# Editing a minibinder against a Streptomycetaceae GATA-type domain-containing protein

Target sequence: MEHELRAEYADGFSPEDADAVVKTWHVVREAGTTGMCGRELSPAAATRSADDWGKGGVPICHSCGALYLRESP

Starting binder: SLSEKQLKETLKILKGIIASKEFKKLSDEEKELVKVLARTAEKGPNQFNWIHKHMFEGKGVSYNKLKNMSFDDQFKTVMEVVHDFFINQ

All structures and binding outcomes here are computed predictions, not measurements.

## Helix 3 and its neighbours

What do A41V and G44K do, when neither binder residue, in helix 3 and the following loop, steadily touches the target?

Prediction: The modelled interface improves greatly, and this candidate becomes the parent sequence. K44 hydrogen-bonds to target Y68, while binder Q47 gains hydrogen bonds to the target backbone at D51 and W53. V41 makes no steady contact, though neither edit is tested alone.

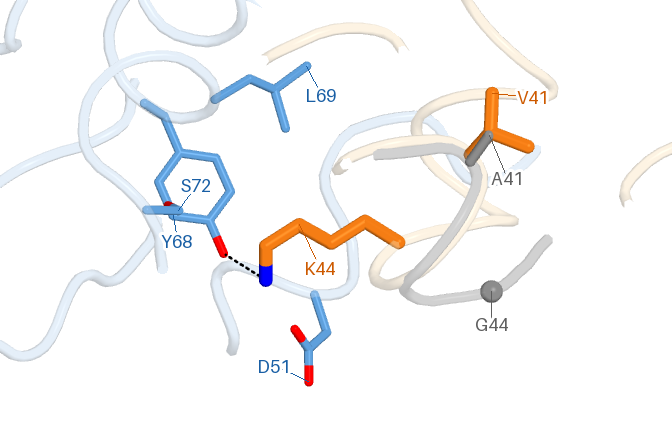
G44K and A41V near target D51, Y68, L69 and S72, with the old binder laid onto the new pose (old side chains gray, new orange, target blue). Each close-up shows one of several predicted models, with close polar atoms joined by dashes; the text follows the consensus of the predictions, so the two can differ.

Binder E32 forms a salt bridge with target R70, and binder F86 rests against target A66 and R70. What follows from E32M with F86R?

Prediction: The pair is expected to hurt badly. No reliable bound arrangement emerges, perhaps because removing an acid and adding an arginine disfavors the positive target R70.

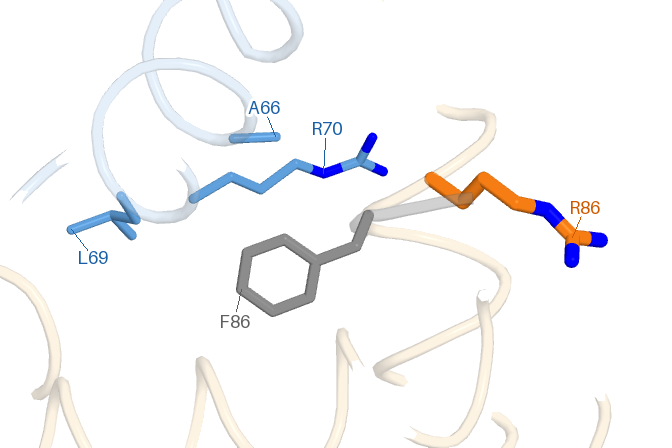
F86R beside target A66, L69 and R70.

How does L33I with Q47K fare? Binder L33 touches target R70, while Q47 hydrogen-bonds to the target backbone and lies against target W53 and L69.

Prediction: The modelled interface deteriorates sharply. I33 keeps its contact, but K47 trades the backbone of target D51 for that of A50, and binder K44 loses its hydrogen bond. That rearrangement may be the cost.

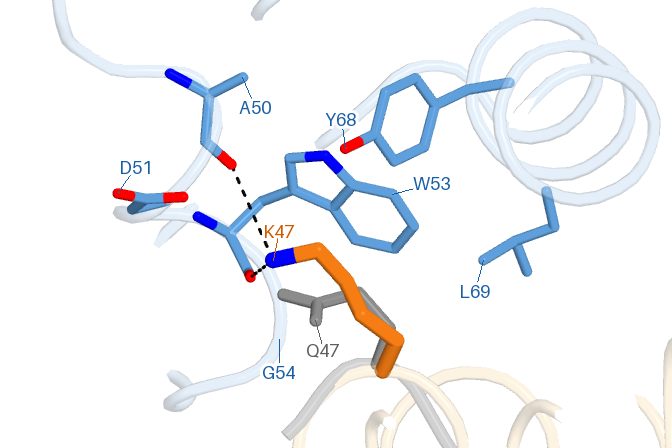
Q47K among target A50, D51, W53, G54, Y68 and L69.

What if K44I replaces the lysine that hydrogen-bonds to target Y68?

Prediction: This edit is predicted to be very damaging. I44 only grazes target L69, and binder Q47 loses its bond to target D51. A long side chain with a polar tip seems to suit this position.

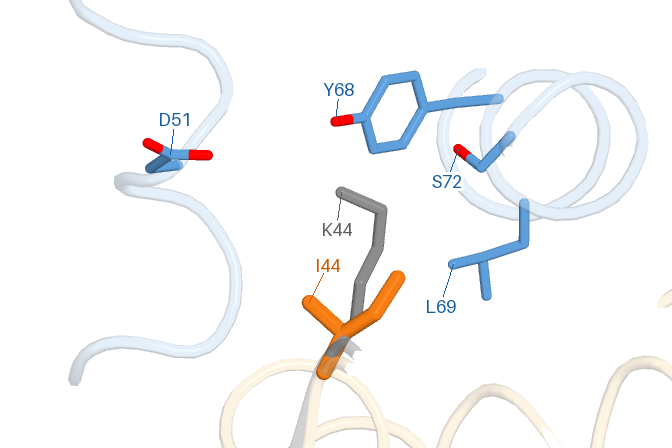
K44I near target D51, Y68, L69 and S72.

## The periphery and the patch around target R70

Neither E22 in binder helix 2 nor G58 in helix 4 has a lasting target contact. What about E22K with G58P?

Prediction: The pair is predicted to be tolerated, with little change, and is not carried forward. The new residues also stay clear of the target, which probably explains this.

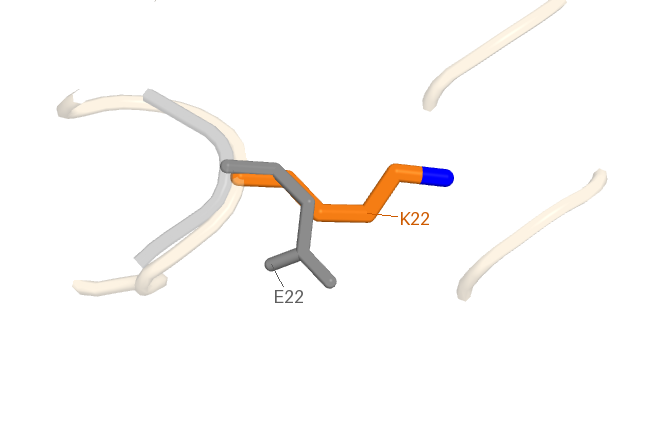
E22K, with no target residue close enough to draw.

Binder R39 hydrogen-bonds to the backbone of target L69, R70 and S72 and touches P73. What happens when R39H accompanies E32L, at the salt bridge to target R70?

Prediction: The modelled interface deteriorates. L32 has no steady contact, and H39 keeps only target P73. Histidine is probably too short to replace arginine's backbone bonds, though the lost salt bridge may also matter.

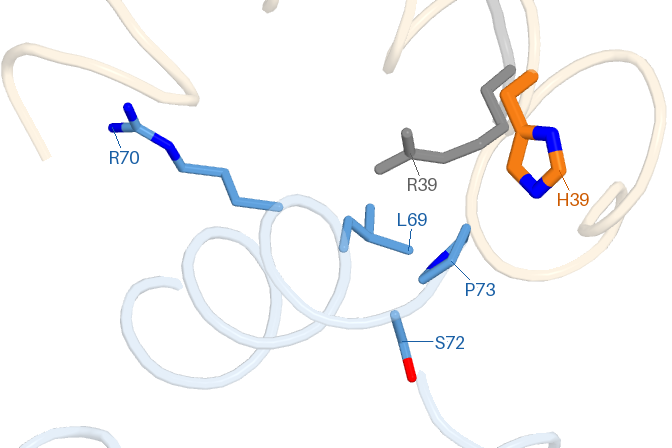
R39H near target L69, R70, S72 and P73.

What does F86H do alone, changing the helix 6 ring that lies against target A66 and R70?

Prediction: It is expected to hurt severely. The binder can no longer be placed with confidence, suggesting that this patch needs a hydrophobic ring rather than a smaller, polar one.

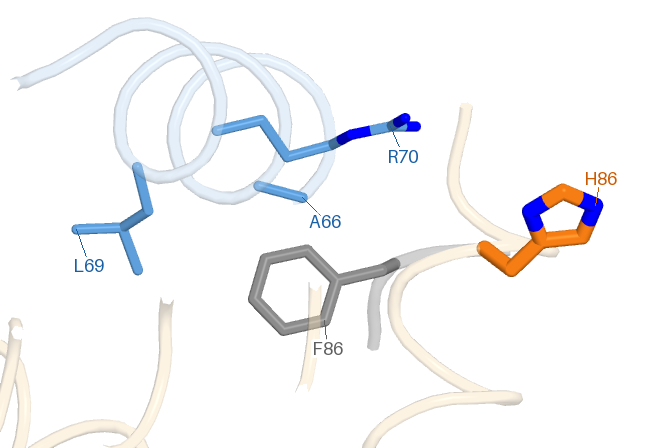
F86H beside target A66, L69 and R70.

How does L33Y fare, where leucine leans on target R70?

Prediction: The modelled interface deteriorates greatly. Y33 hydrogen-bonds to target R70, but binder E29 loses its salt bridge to that arginine. The bulky ring may crowd the site, although the contacts alone do not explain so large an effect.

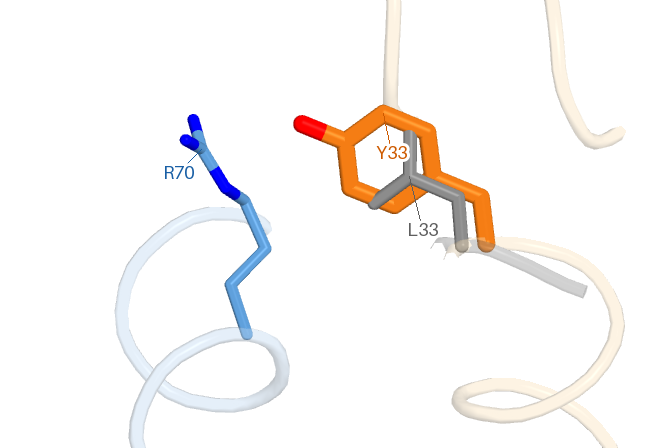
L33Y beside target R70.

## Helix 4 and the surface around target W53

Binder Q47 hydrogen-bonds to the backbone of target D51 and W53, and binder Q89 to target S63. What comes of Q47W with Q89L?

Prediction: Together they are predicted to be highly damaging. W47 spreads over target W53, G65, Y68 and L69 and bonds to the A50 backbone, while L89 touches target H62. The added packing apparently cannot replace the glutamines' hydrogen bonds.

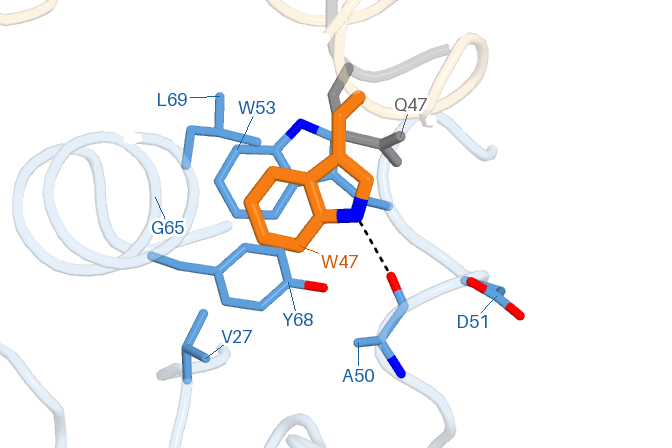
Q47W among target V27, A50, D51, W53, G65, Y68 and L69.

And Q47M alone, replacing that same backbone-bonding glutamine with a side chain of similar size?

Prediction: Methionine is expected to hurt. It nestles against target W53, Y68 and L69 without hydrogen bonding. Every replacement for Q47 loses the bond to target D51, suggesting that the amide's fit matters.

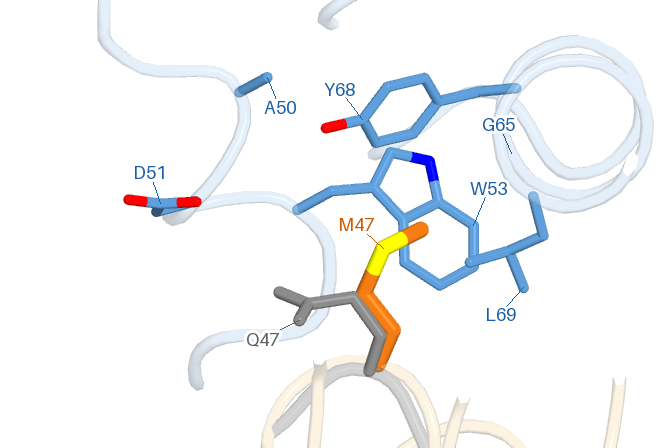
Q47M among target A50, D51, W53, G65, Y68 and L69.

## The target's C-terminal end

Binder L33 contacts target R70, and binder K44 hydrogen-bonds to target Y68. What is the effect of L33M with K44F?

Prediction: The modelled interface deteriorates. M33 still touches target R70, though binder E32 loses its salt bridge there. F44 settles against target L69 and S72 but cannot make lysine's hydrogen bond, a plausible part of the cost.

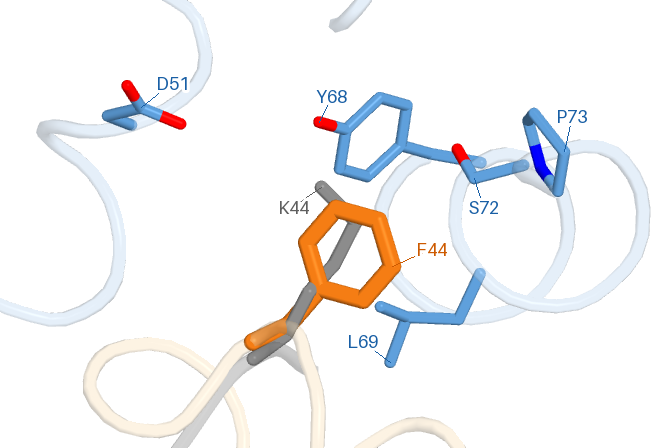
K44F near target D51, Y68, L69, S72 and P73.

What if L33A shortens the leucine touching target R70, while K43N changes a residue with no steady contact?

Prediction: These edits are predicted to be tolerated, with no clear gain, so the parent sequence stays. A33 and binder E29 both let go of target R70, while N43 hydrogen-bonds to the backbone of target P73. Either the lost contacts are dispensable or the new ones compensate.

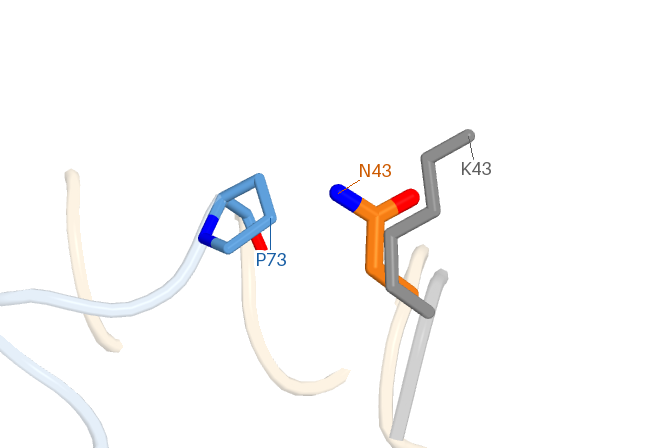
K43N beside target P73.

How do L33K and F86H fare, when both original residues touch target R70 and F86 also meets target A66?

Prediction: The combination is expected to hurt greatly. No dependable complex is modelled. F86H did this alone, so the lysine's share is unknown.

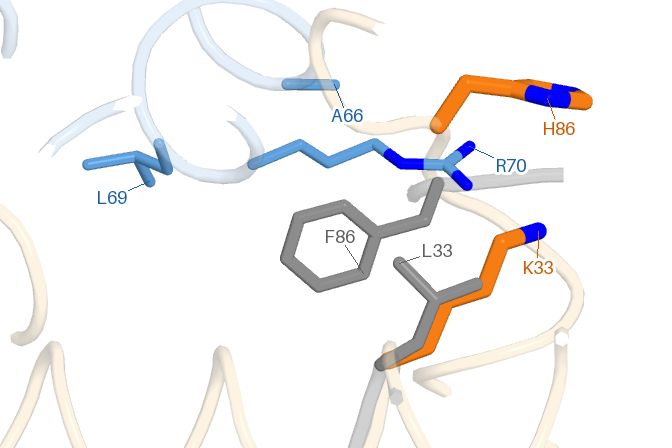
F86H and L33K near target A66, L69 and R70, with the candidate laid onto the earlier design's pose.

What about L33F, at the contact with target R70, plus K44R, at the hydrogen bond to target Y68?

Prediction: This pair is predicted to be damaging. R44 keeps that bond and adds one to the backbone of target P73. F33 touches target R70, but binder E29 and F86 lose hold of it, so crowding by the new ring is a possible cause.

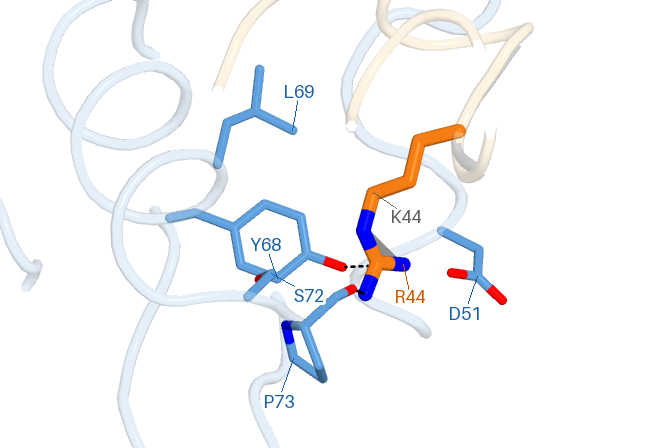
K44R near target D51, Y68, L69, S72 and P73.

Binder L33 sits against target R70, and binder R39 bonds to the nearby target backbone. What do L33M and R39E bring?

Prediction: The modelled interface deteriorates steeply. M33 retains its contact, while E39 touches only target P73. Glutamate cannot donate hydrogen bonds to backbone carbonyls, a likely problem, though L33M may contribute.

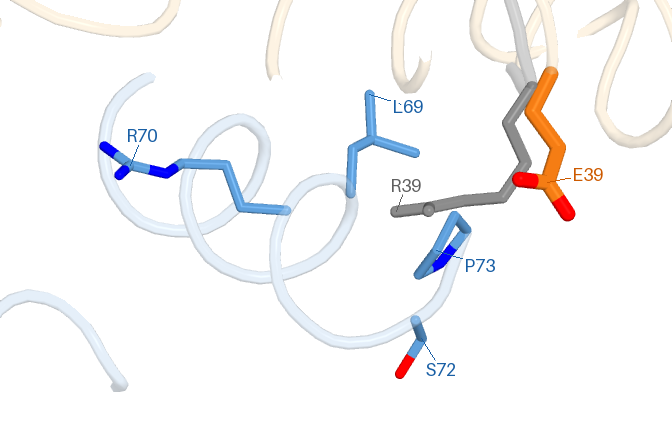
R39E near target L69, R70, S72 and P73.

## Along the target helix from H62 to R70

What does F85L do, where the binder's ring lies against target W53, A66 and L69?

Prediction: The edit is expected to hurt. L85 just brushes target A66, probably because leucine is too small to span this surface.

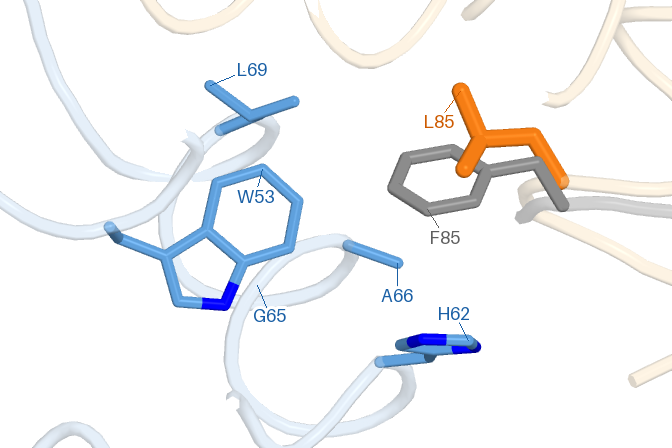
F85L among target W53, H62, G65, A66 and L69.

What does M55Y do, where the methionine in binder helix 4 has no steady target contact?

Prediction: The edit is predicted to be advantageous and joins the parent sequence. Y55 lies against target H62 and hydrogen-bonds to it. Its ring and hydroxyl seem to outweigh losses elsewhere, including binder Q89's bond to target S63.

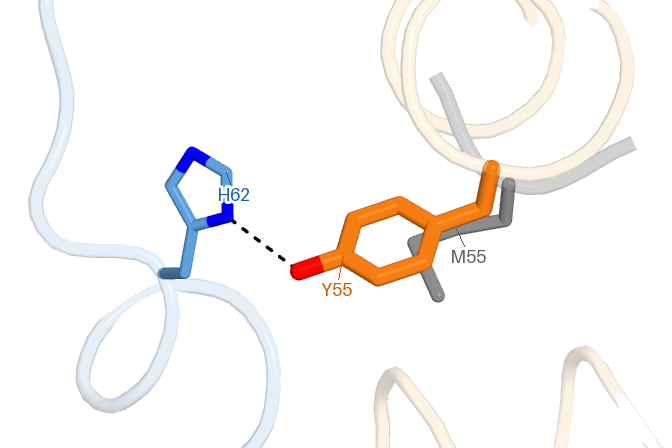
M55Y beside target H62.

Binder R39 now bonds to the backbone of target L69 and S72, and binder F85 touches target A66 and L69. How does R39I with F85Y fare?

Prediction: The modelled interface deteriorates greatly. Y85 gains hydrogen bonds to the backbone of target H62 and A66, but I39 merely touches target P73, and binder K44 loses target Y68. These losses may dominate, though neither edit is isolated.

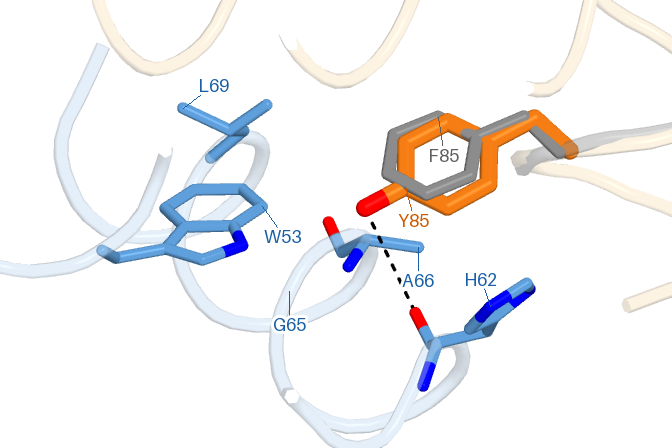
F85Y among target W53, H62, G65, A66 and L69.

Binder E32 pairs with target R70, while binder I51 scarcely reaches target L69. What follows from E32K with I51M?

Prediction: The pair is expected to hurt. M51 remains marginal, and K32 has no steady contact. Reversing the charge beside target R70 is the likelier cause.

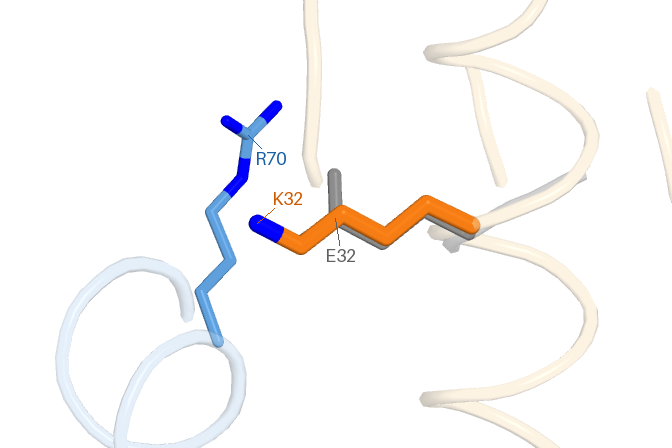
E32K beside target R70.

## What this target wants from a binder

The best candidate overall carries A41V, G44K and M55Y, and its confidently modelled interface is predicted to be far better than the starting one.

Final sequence: SLSEKQLKETLKILKGIIASKEFKKLSDEEKELVKVLARTVEKKPNQFNWIHKHYFEGKGVSYNKLKNMSFDDQFKTVMEVVHDFFINQ

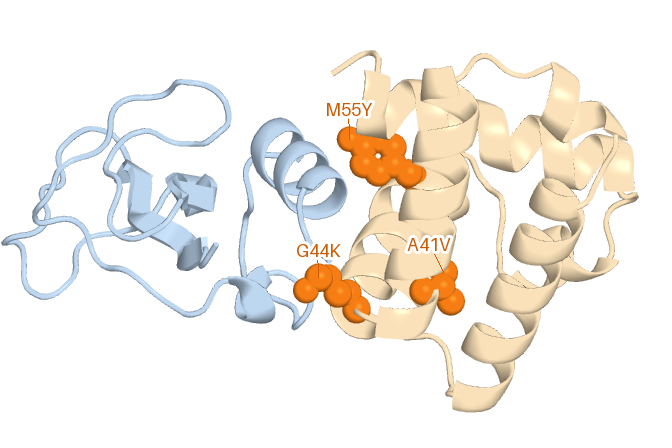
The final complex, with the target pale blue, the binder pale orange and side chains that differ from the start as orange spheres.

The predictions favor aromatic side chains along the target's last helix: binder F86 against target A66 and R70, F85 against target A66 and L69, and Y55 at target H62. Binder W50, never edited, covers target W53, G54, I60 and H62.

They also favor long hydrogen-bond donors: binder K44 for target Y68, Q47 for the backbone of target D51, and R39 for the backbone of target L69 and S72. Acidic binder E29 and E32 complement target R70. The evidence for R39 and E32 comes only from paired edits, and E29 is never varied.

The predictions disfavor polar or positive residues at binder position 86, bulky rings at 33, leucine at 85, and trading the hydrogen bonds at 39, 44 or 47 for hydrophobic contact.